# A nanobody against a DUF2267 protein

The target was a DUF2267 domain-containing protein from Pseudomonadota, possibly a single domain of a longer chain.

Target sequence: MSLTGLEVFDETLHKTNTWLKEIGEMLGSDRREAYQALRAVLHCLRDRLTIDEAAHLGEQLPMLIRGIYYEAWRPAGKPEKIRSREEFLALIDTRLPNTALVNREDAVRAVFQTLENHVSAGEIGHVVQSLPKEIRALWPVTWASSGPAAK

The site lay on its helices and an adjoining loop, with hydrophobic and charged side chains close together. The binder was a 125-residue nanobody (VHH), numbered here sequentially rather than by an antibody scheme.

Starting design: EVQLVESGGGLVQPGGSLRLSCAASGFTVSKFLVAWFRQAPGKEREGVSGIKTSDGSIYYADSVKGRFTISSDNAKNTVYLQMNSLRPEDTAVYYCARFFPNDFEPLDPRGYVYWGKGTLVTVSS

The two are predicted to dock like this:
């Protein structure tokens, strides 16, 4: 039975709740904290991509998540010149509320894992290849391990 | 921020025992897989034992089964490794680490993203 009376709205709510559940389980957090992590990480990732790359990734996001992703986007001046892991994580900190109990690196890893779970492997490959090595290393699995690990 | 602080290492005779402690901060120990790794001079870091109390998972490397026991005190946010019947080949720096959920095996170091600085265990022969 449709909760909103329109299947496409019910579907995007369902998909959004699925993503938030996955993120929350990885973070050991509730849905509110998972949402804060999702929003912060998507915005910082979007702003580190070229306009074309950000648009291509956006095409594969559920409708509501895409709305979150595009909120307040200013494409002029992108990609932002952030090269180091610490710089990227510092931006995440500015997007998380002071009361957040979620670790910033955990937030990034959880959202990146969730993107990998739901976005095509081809698109993830394009996104990862466009990122500096240190930010690429925050992606899970094959992409995180594709470069040499420091001993 | 996530921190893991090991303690309890030292010099012990073969056949002896030590208890290692891993005090965690910045996360709730029971919600995550926390594991001990060790690295002997000239060797690769290897998994020893891991525990995730939220789902009841406990893991041991074959080389330590029956001799080592992992446990946690969730009220103290601390994981322990009781090491009995120690052998010279157990000599290593022991690290505490926290898993980030992924497809790596529970004792594969590639699945661990937060590491302590280690505590030295020496079993003199």
């Amino acid at each position: 039975m449709s909760l909103t009376g329109l299947e496409v709205f019910d579907e995007t709510l369902h998909k959004t709740n699925t993503w938030l559940k996955e993120i929350g389980e990885m973070l050991g957090s509730d849905r509110r904290e998972a949402y804060q992590a999702l929003r912060a990480v998507l915005h910082c990732l979007r702003d580190r991509l070229t306009i074309d790359e950000a648009a291509h990734l956006g095409e594969q996001l559920p409708m509501l998540i895409r709305g979150i992703y595009y909120e307040a986007w200013r494409p002029a001046g992108k990609p932002e010149k952030i090269r180091s892991r610490e710089e990227f994580l510092a931006l995440i900190d500015t997007r998380l509320p002071n009361t957040a109990l979620v670790n910033r690196e955990d937030a990034v890893r959880a959202v990146f894992q969730t993107l990998e779970n739901h976005v095509s492997a081809g698109e993830i490959g394009h996104v990862v290849q466009s990122l500096p090595k240190e930010i690429r290393a925050l992606w899970p699995v094959t992409w995180a391990s594709s470069g040499p690990a420091a001993k | 921020e996530v921190q893991l602080v090991e303690s309890g290492g030292g010099l012990v005779q073969p056949g002896g025992s030590l208890r290692l402690s891993c005090a965690a901060s910045g996360f709730t120990v029971s919600k995550f897989l926390v594991a001990w790794f060790r690295q002997a001079p000239g060797k690769e870091r290897e998994g020893v034992s891991g525990i995730k109390t939220s789902d009841g998972s406990i893991y041991y490397a074959d080389s330590v089964k029956g001799r080592f026991t992992i446990s946690s005190d969730n009220a103290k946010n601390t994981v322990y490794l009781q090491m009995n019947s120690l052998r010279p080949e157990d000599t290593a720096v022991y690290y505490c680490a926290r898993f980030f959920p992924n497809d790596f095996e529970p004792l594969d170091p590639r699945g661990y993203v937060y590491w302590g600085k280690g505590t030295l265990v020496t079993v003199s022969s």

At the start, the binder's CDR3 supplied most of the interface. Its F100 and P101 lay against the target's M26, its R98 and Y114 engaged the target's D106, and its V113 touched the target's R109. In CDR1, K31 hydrogen-bonded to the backbone of the target's G28.

All structures and outcomes here came from computer prediction, and none from an experiment. Each round made one or more swaps in the running best and was judged against it.

## 1. P101I

With P101I in CDR3, predicted affinity fell sharply. The proline had rested on the target's M26, but the isoleucine variant had no reliable pose. Hydrophobicity alone was evidently not enough here, and the starting design remained the running best.

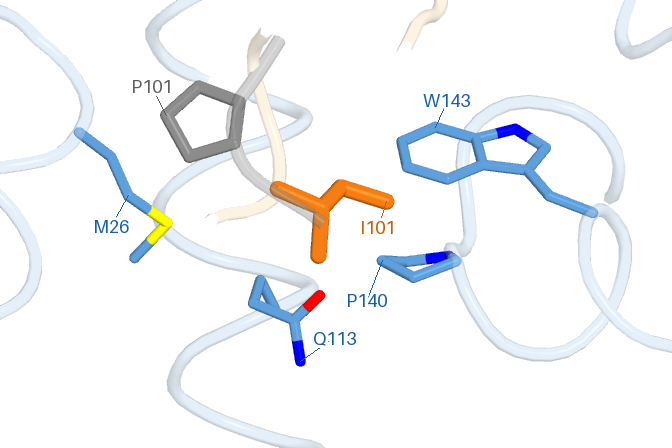
P101I near the target's M26, Q113, P140 and W143, with the old side chain gray, the new one orange and target residues blue. Throughout, dashed lines are the polar contacts of just the one model drawn; a bond that most other predictions lack is treated as absent in the text.

## 2. F32W and V113W

F32W in CDR1 and V113W in CDR3 together ranked far lower. F32 had only grazed the target's M26, L27 and G28, while V113 had leaned on the target's R109. The model could not place the variant with confidence. Either tryptophan may have been too bulky, and both were dropped.

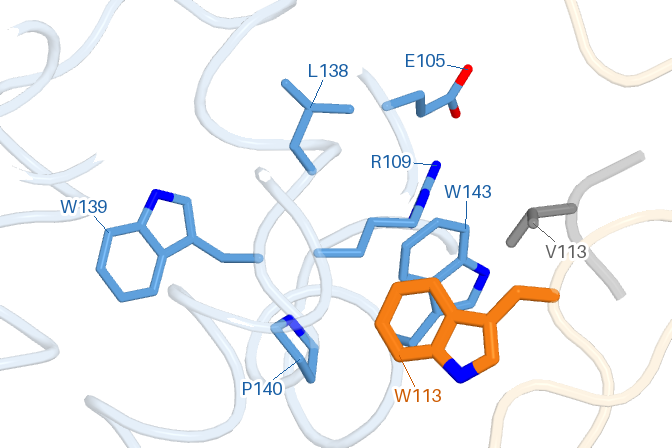
V113W among the target's E105, R109, L138, W139, P140 and W143.

## 3. P101S

P101S made the design less likely to bind, by the model. Proline's contact with the target's M26 gave way to an uncertain pose. Serine offers little nonpolar surface and frees the backbone, either of which could have hurt. Proline stayed.

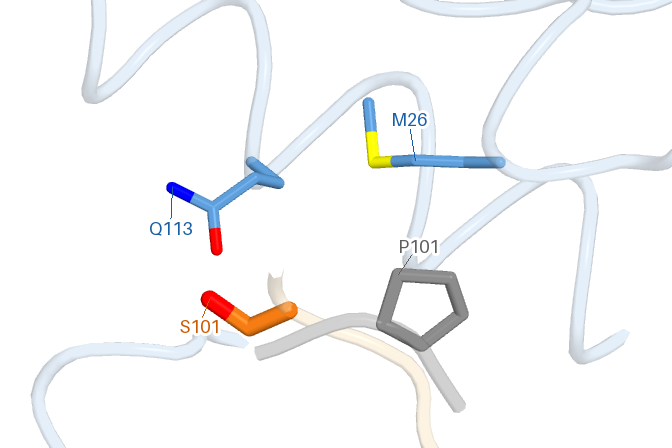
P101S beside the target's M26 and Q113.

## 4. F100T

The CDR3 swap F100T ranked much lower and was discarded. The phenyl ring had spanned the target's M26, D106, R109 and A110, and no dependable complex emerged without it. Threonine, short and partly polar, probably could not cover that surface.

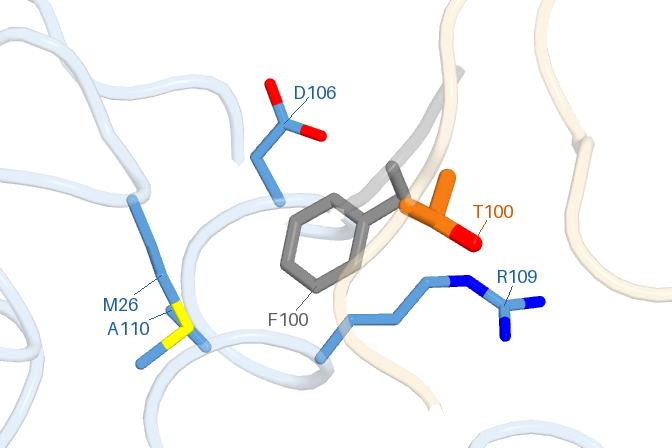
F100T facing the target's M26, D106, R109 and A110.

## 5. R98Y and V113K

Predicted affinity dropped steeply with R98Y and V113K, both in CDR3, and neither was kept. The first removed the charge that paired with the target's D106, and the second put a positive charge where valine had touched the target's R109. Both were plausible liabilities, but the paired swap and its unsettled pose left the cause open.

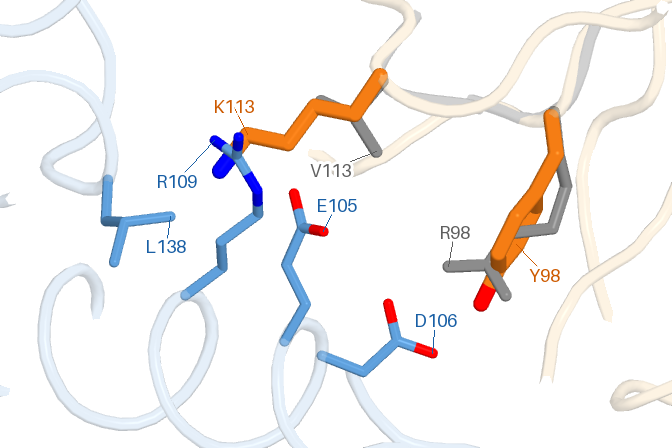
V113K and R98Y laid onto the earlier pose, with the target's E105, D106, R109 and L138.

## 6. P101Y

P101Y ranked higher and became the running best. Where proline had touched the target's M26, tyrosine hydrogen-bonded to the target's R109 and lay against its P140 and W143. The pose shifted, bringing the binder's V113 onto the target's W143 and framework W115 onto the target's P148. A long aromatic side chain with a polar tip apparently reached partners that isoleucine and serine could not.

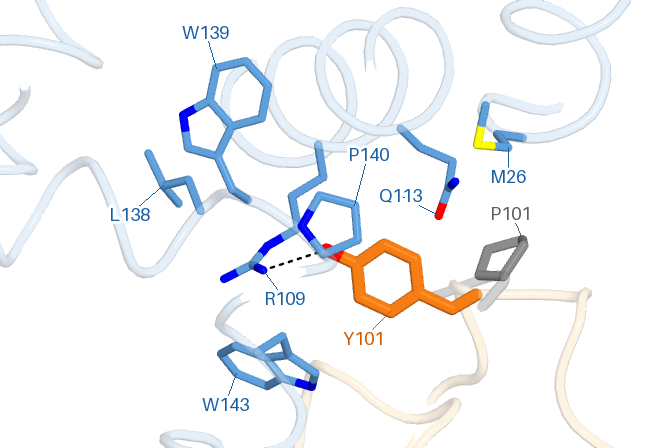
P101Y with the target's M26, R109, Q113, P140 and W143.

## 7. P109V

Swapping the binder's P109 for valine in CDR3 left predicted affinity about level. Both side chains touched the target's A149, suggesting that either small nonpolar group could serve at this edge of the interface. Proline was retained.

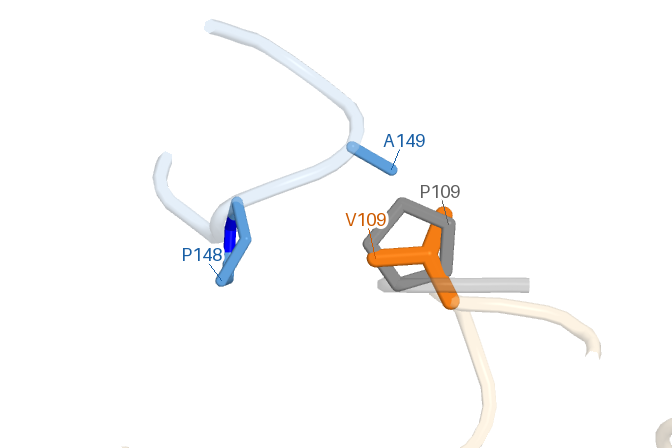
The binder's P109V next to the target's P148 and A149.

## 8. R98K

R98K made binding far less likely, by the model, so arginine stayed. R98 had formed a salt bridge with the target's D106, whereas the lysine variant found no convincing pose. Lysine keeps the charge but is shorter and has fewer hydrogen-bond donors, which may have mattered in this version of the interface.

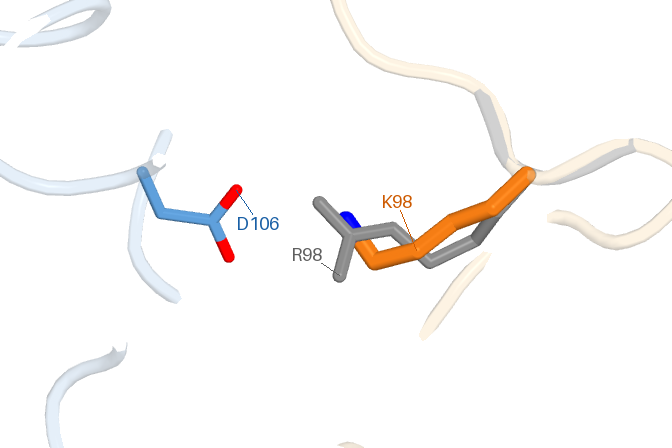
R98K laid onto the earlier pose, opposite the target's D106.

## 9. R98S and Y114D

The CDR3 pair R98S and Y114D ranked far lower and was set aside. R98 had supplied the salt bridge to the target's D106, while Y114 had hydrogen-bonded to that residue and lain against it and the target's E105. No trustworthy pose remained. Losing a positive charge and adding a negative one probably suited this acidic patch poorly, though the two effects could not be separated.

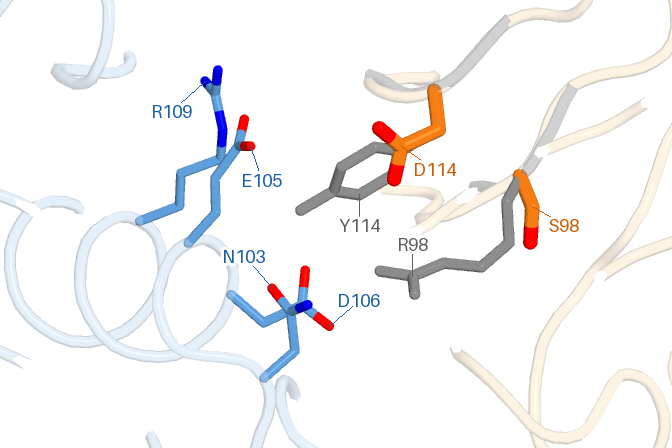
Y114D and R98S laid onto the earlier pose, near the target's N103, E105, D106 and R109.

## 10. F100I

F100I brought a large fall in predicted affinity, and phenylalanine stayed. The ring had still covered the target's M26, D106, R109 and A110, but the isoleucine variant could not be placed reliably. Isoleucine, like threonine, branches right beside the backbone, so shape may have mattered more than polarity.

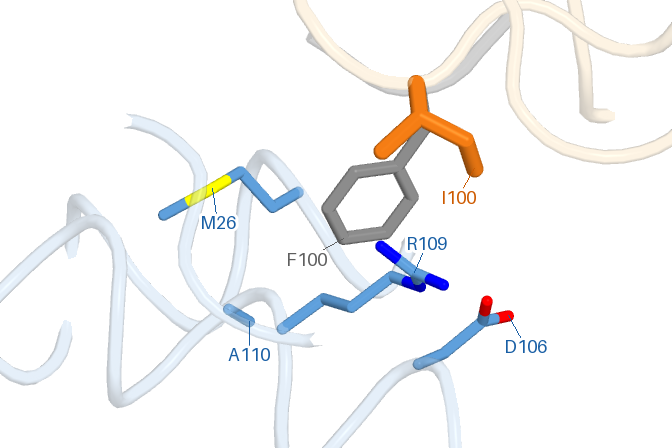
F100I laid onto the earlier pose, against the target's M26, D106, R109 and A110.

## 11. V113P

With V113P, the design was more likely to bind, by the model, and took over as the running best. Proline touched the target's R109 and W143 just as valine had, and the binder's Y101 now also lay against that arginine. With its own partners unchanged, proline may have helped by stiffening the end of CDR3.

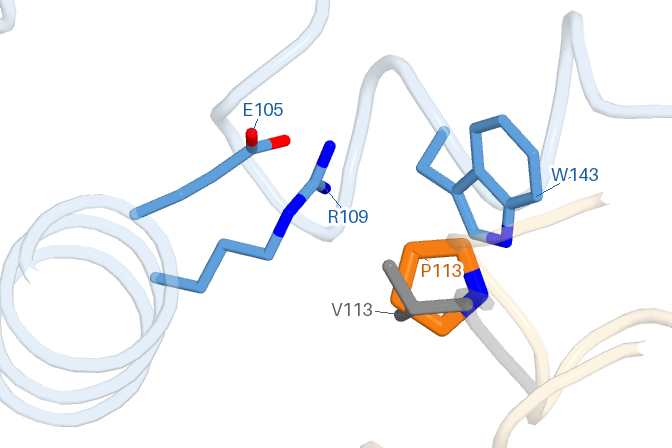
The binder's V113P beside the target's E105, R109 and W143.

## 12. R110L

R110L in CDR3 ranked about the same and was not adopted. Arginine and leucine each hydrogen-bonded to the target's W143 through the binder's backbone, which probably explained why the side chain mattered little.

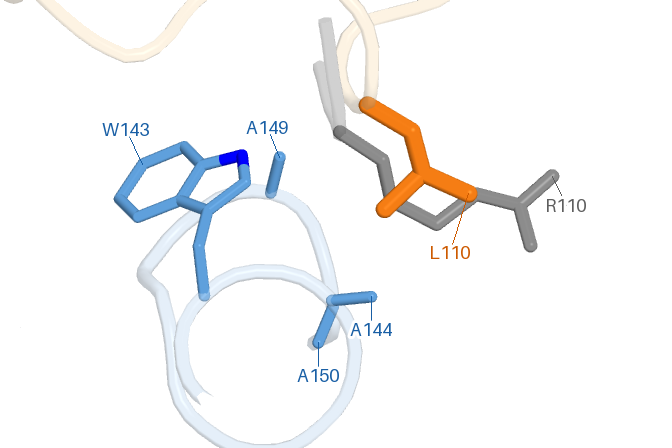
The binder's R110L near the target's W143, A144, A149 and A150.

## 13. F100L and N102I

Predicted affinity rose with F100L and N102I in CDR3, and both entered the running best. Leucine kept the ring's contacts with the target's M26 and R109 but gave up D106 and A110. Asparagine had lacked a steady partner, whereas isoleucine settled on the target's E25 and M26.

Elsewhere, the binder's Y101 gained the target's Q113 and the binder's Y114 gained the target's R109, while the binder's Y101 and P113 both left the target's W143. More nonpolar cover around the methionine may have helped, and leucine branches farther out than threonine or isoleucine. Neither swap was tested alone, so the credit belonged to the pair.

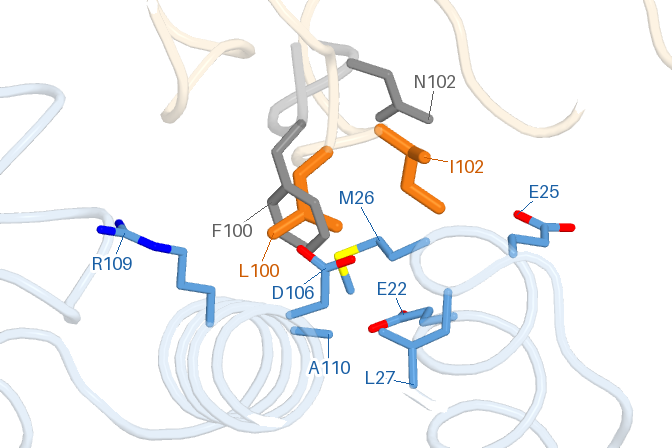
F100L and N102I with the target's E22, E25, M26, L27, D106, R109 and A110.

## 14. R98K

R98K, applied to the new running best, left the ranking essentially unchanged. Lysine preserved the salt bridge to the target's D106, although the binder's framework R45 lost touch with the target's P148. The contrast with round 8 suggested that the swaps adopted since had made the interface more tolerant. Arginine was kept.

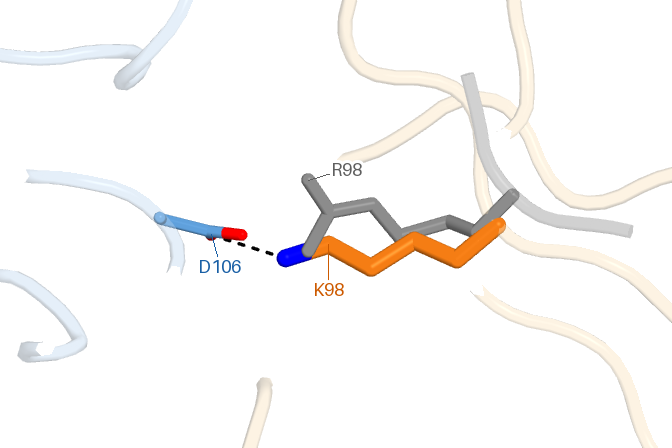
R98K beside the target's D106.

## 15. R110L

Under R110L, the design was about as likely to bind as before, by the model. Arginine had by now only brushed the target's W143, and leucine touched the target's A144 instead. The position again looked peripheral, and the swap was not carried forward.

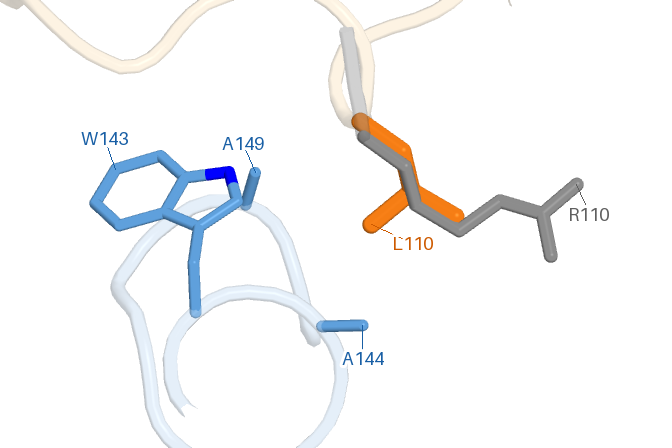
The binder's R110L with the target's W143, A144 and A149.

## 16. Y112R

Y112R in CDR3 ranked far lower and was rejected. Tyrosine had scarcely met the target's W143. In a shifted pose, arginine hydrogen-bonded to the backbone of the target's A137 and W139 and touched its V141. The new residue's own backbone bonded to the target's R109, but their positive charges sat close together.

The binder's L100 traded the target's M26 for D106, and its Y101 traded the target's P140 for M26. The binder's F104 gained the target's V141, while its R45 lost the target's P148. Repulsion and displaced packing probably outweighed the new hydrogen bonds.

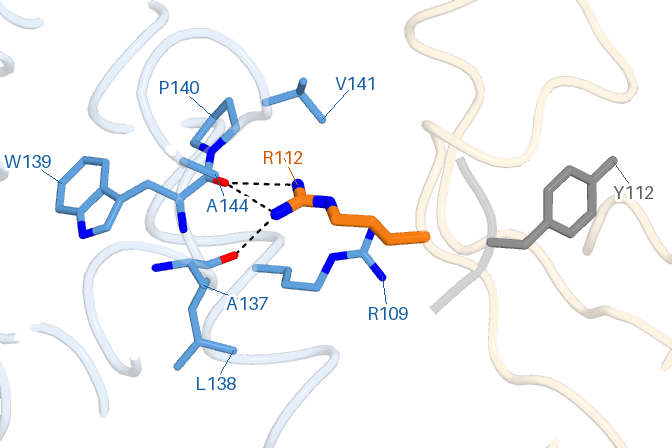
Y112R with the old binder laid onto the new pose, near the target's R109, A137, W139, P140 and V141.

## 17. Y101S and I102G

Y101S with I102G lowered predicted affinity greatly, and the running best stood. Serine touched and hydrogen-bonded to the target's Q113 but lacked tyrosine's contacts with the target's R109 and P140. Glycine lost isoleucine's hold on the target's E25 and M26. New contacts from the binder's Y95, D103 and R110, to the target's P148, Q113 and A144 respectively, apparently could not make up for shrinking both side chains.

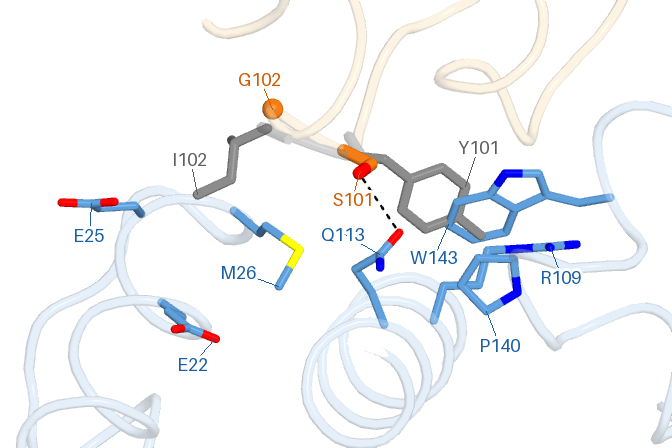
Y101S and I102G with the target's E25, M26, R109, Q113, P140 and W143.

## What this target wants

The best design came from round 13 and carried F100L, P101Y, N102I and V113P. It ranked far higher than the start, with a moderately confident predicted interface.

Final design: EVQLVESGGGLVQPGGSLRLSCAASGFTVSKFLVAWFRQAPGKEREGVSGIKTSDGSIYYADSVKGRFTISSDNAKNTVYLQMNSLRPEDTAVYYCARFLYIDFEPLDPRGYPYWGKGTLVTVSS

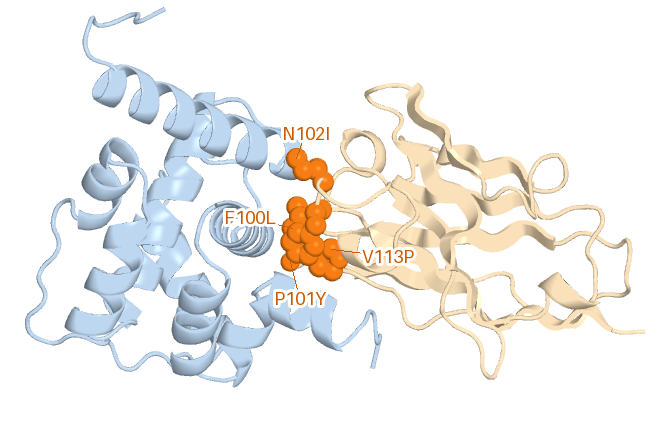
The final complex, with the target pale blue, the binder pale orange and side chains that differ from the start as orange spheres.

The predictions favored nonpolar cover over the target's M26, best supplied by the binder's L100 and I102 together. They favored tyrosine at binder position 101, hydrogen-bonding to the target's R109 and reaching its Q113 and P140, and a compact proline at binder position 113 against the same arginine. The target's D106 was best met by a positive residue at binder position 98 alongside Y114, with arginine safer than lysine. The binder's K31, F32, D103, R45 and W115 made the outer contacts, while its positions 109 and 110 tolerated the swaps tried.

The predictions disfavored threonine or isoleucine at binder position 100, isoleucine or serine at 101, and arginine at 112. On the weaker evidence of paired swaps, they also argued against added positive charge at binder position 113, tryptophans at 32 and 113, and an aspartate facing the target's E105 and D106.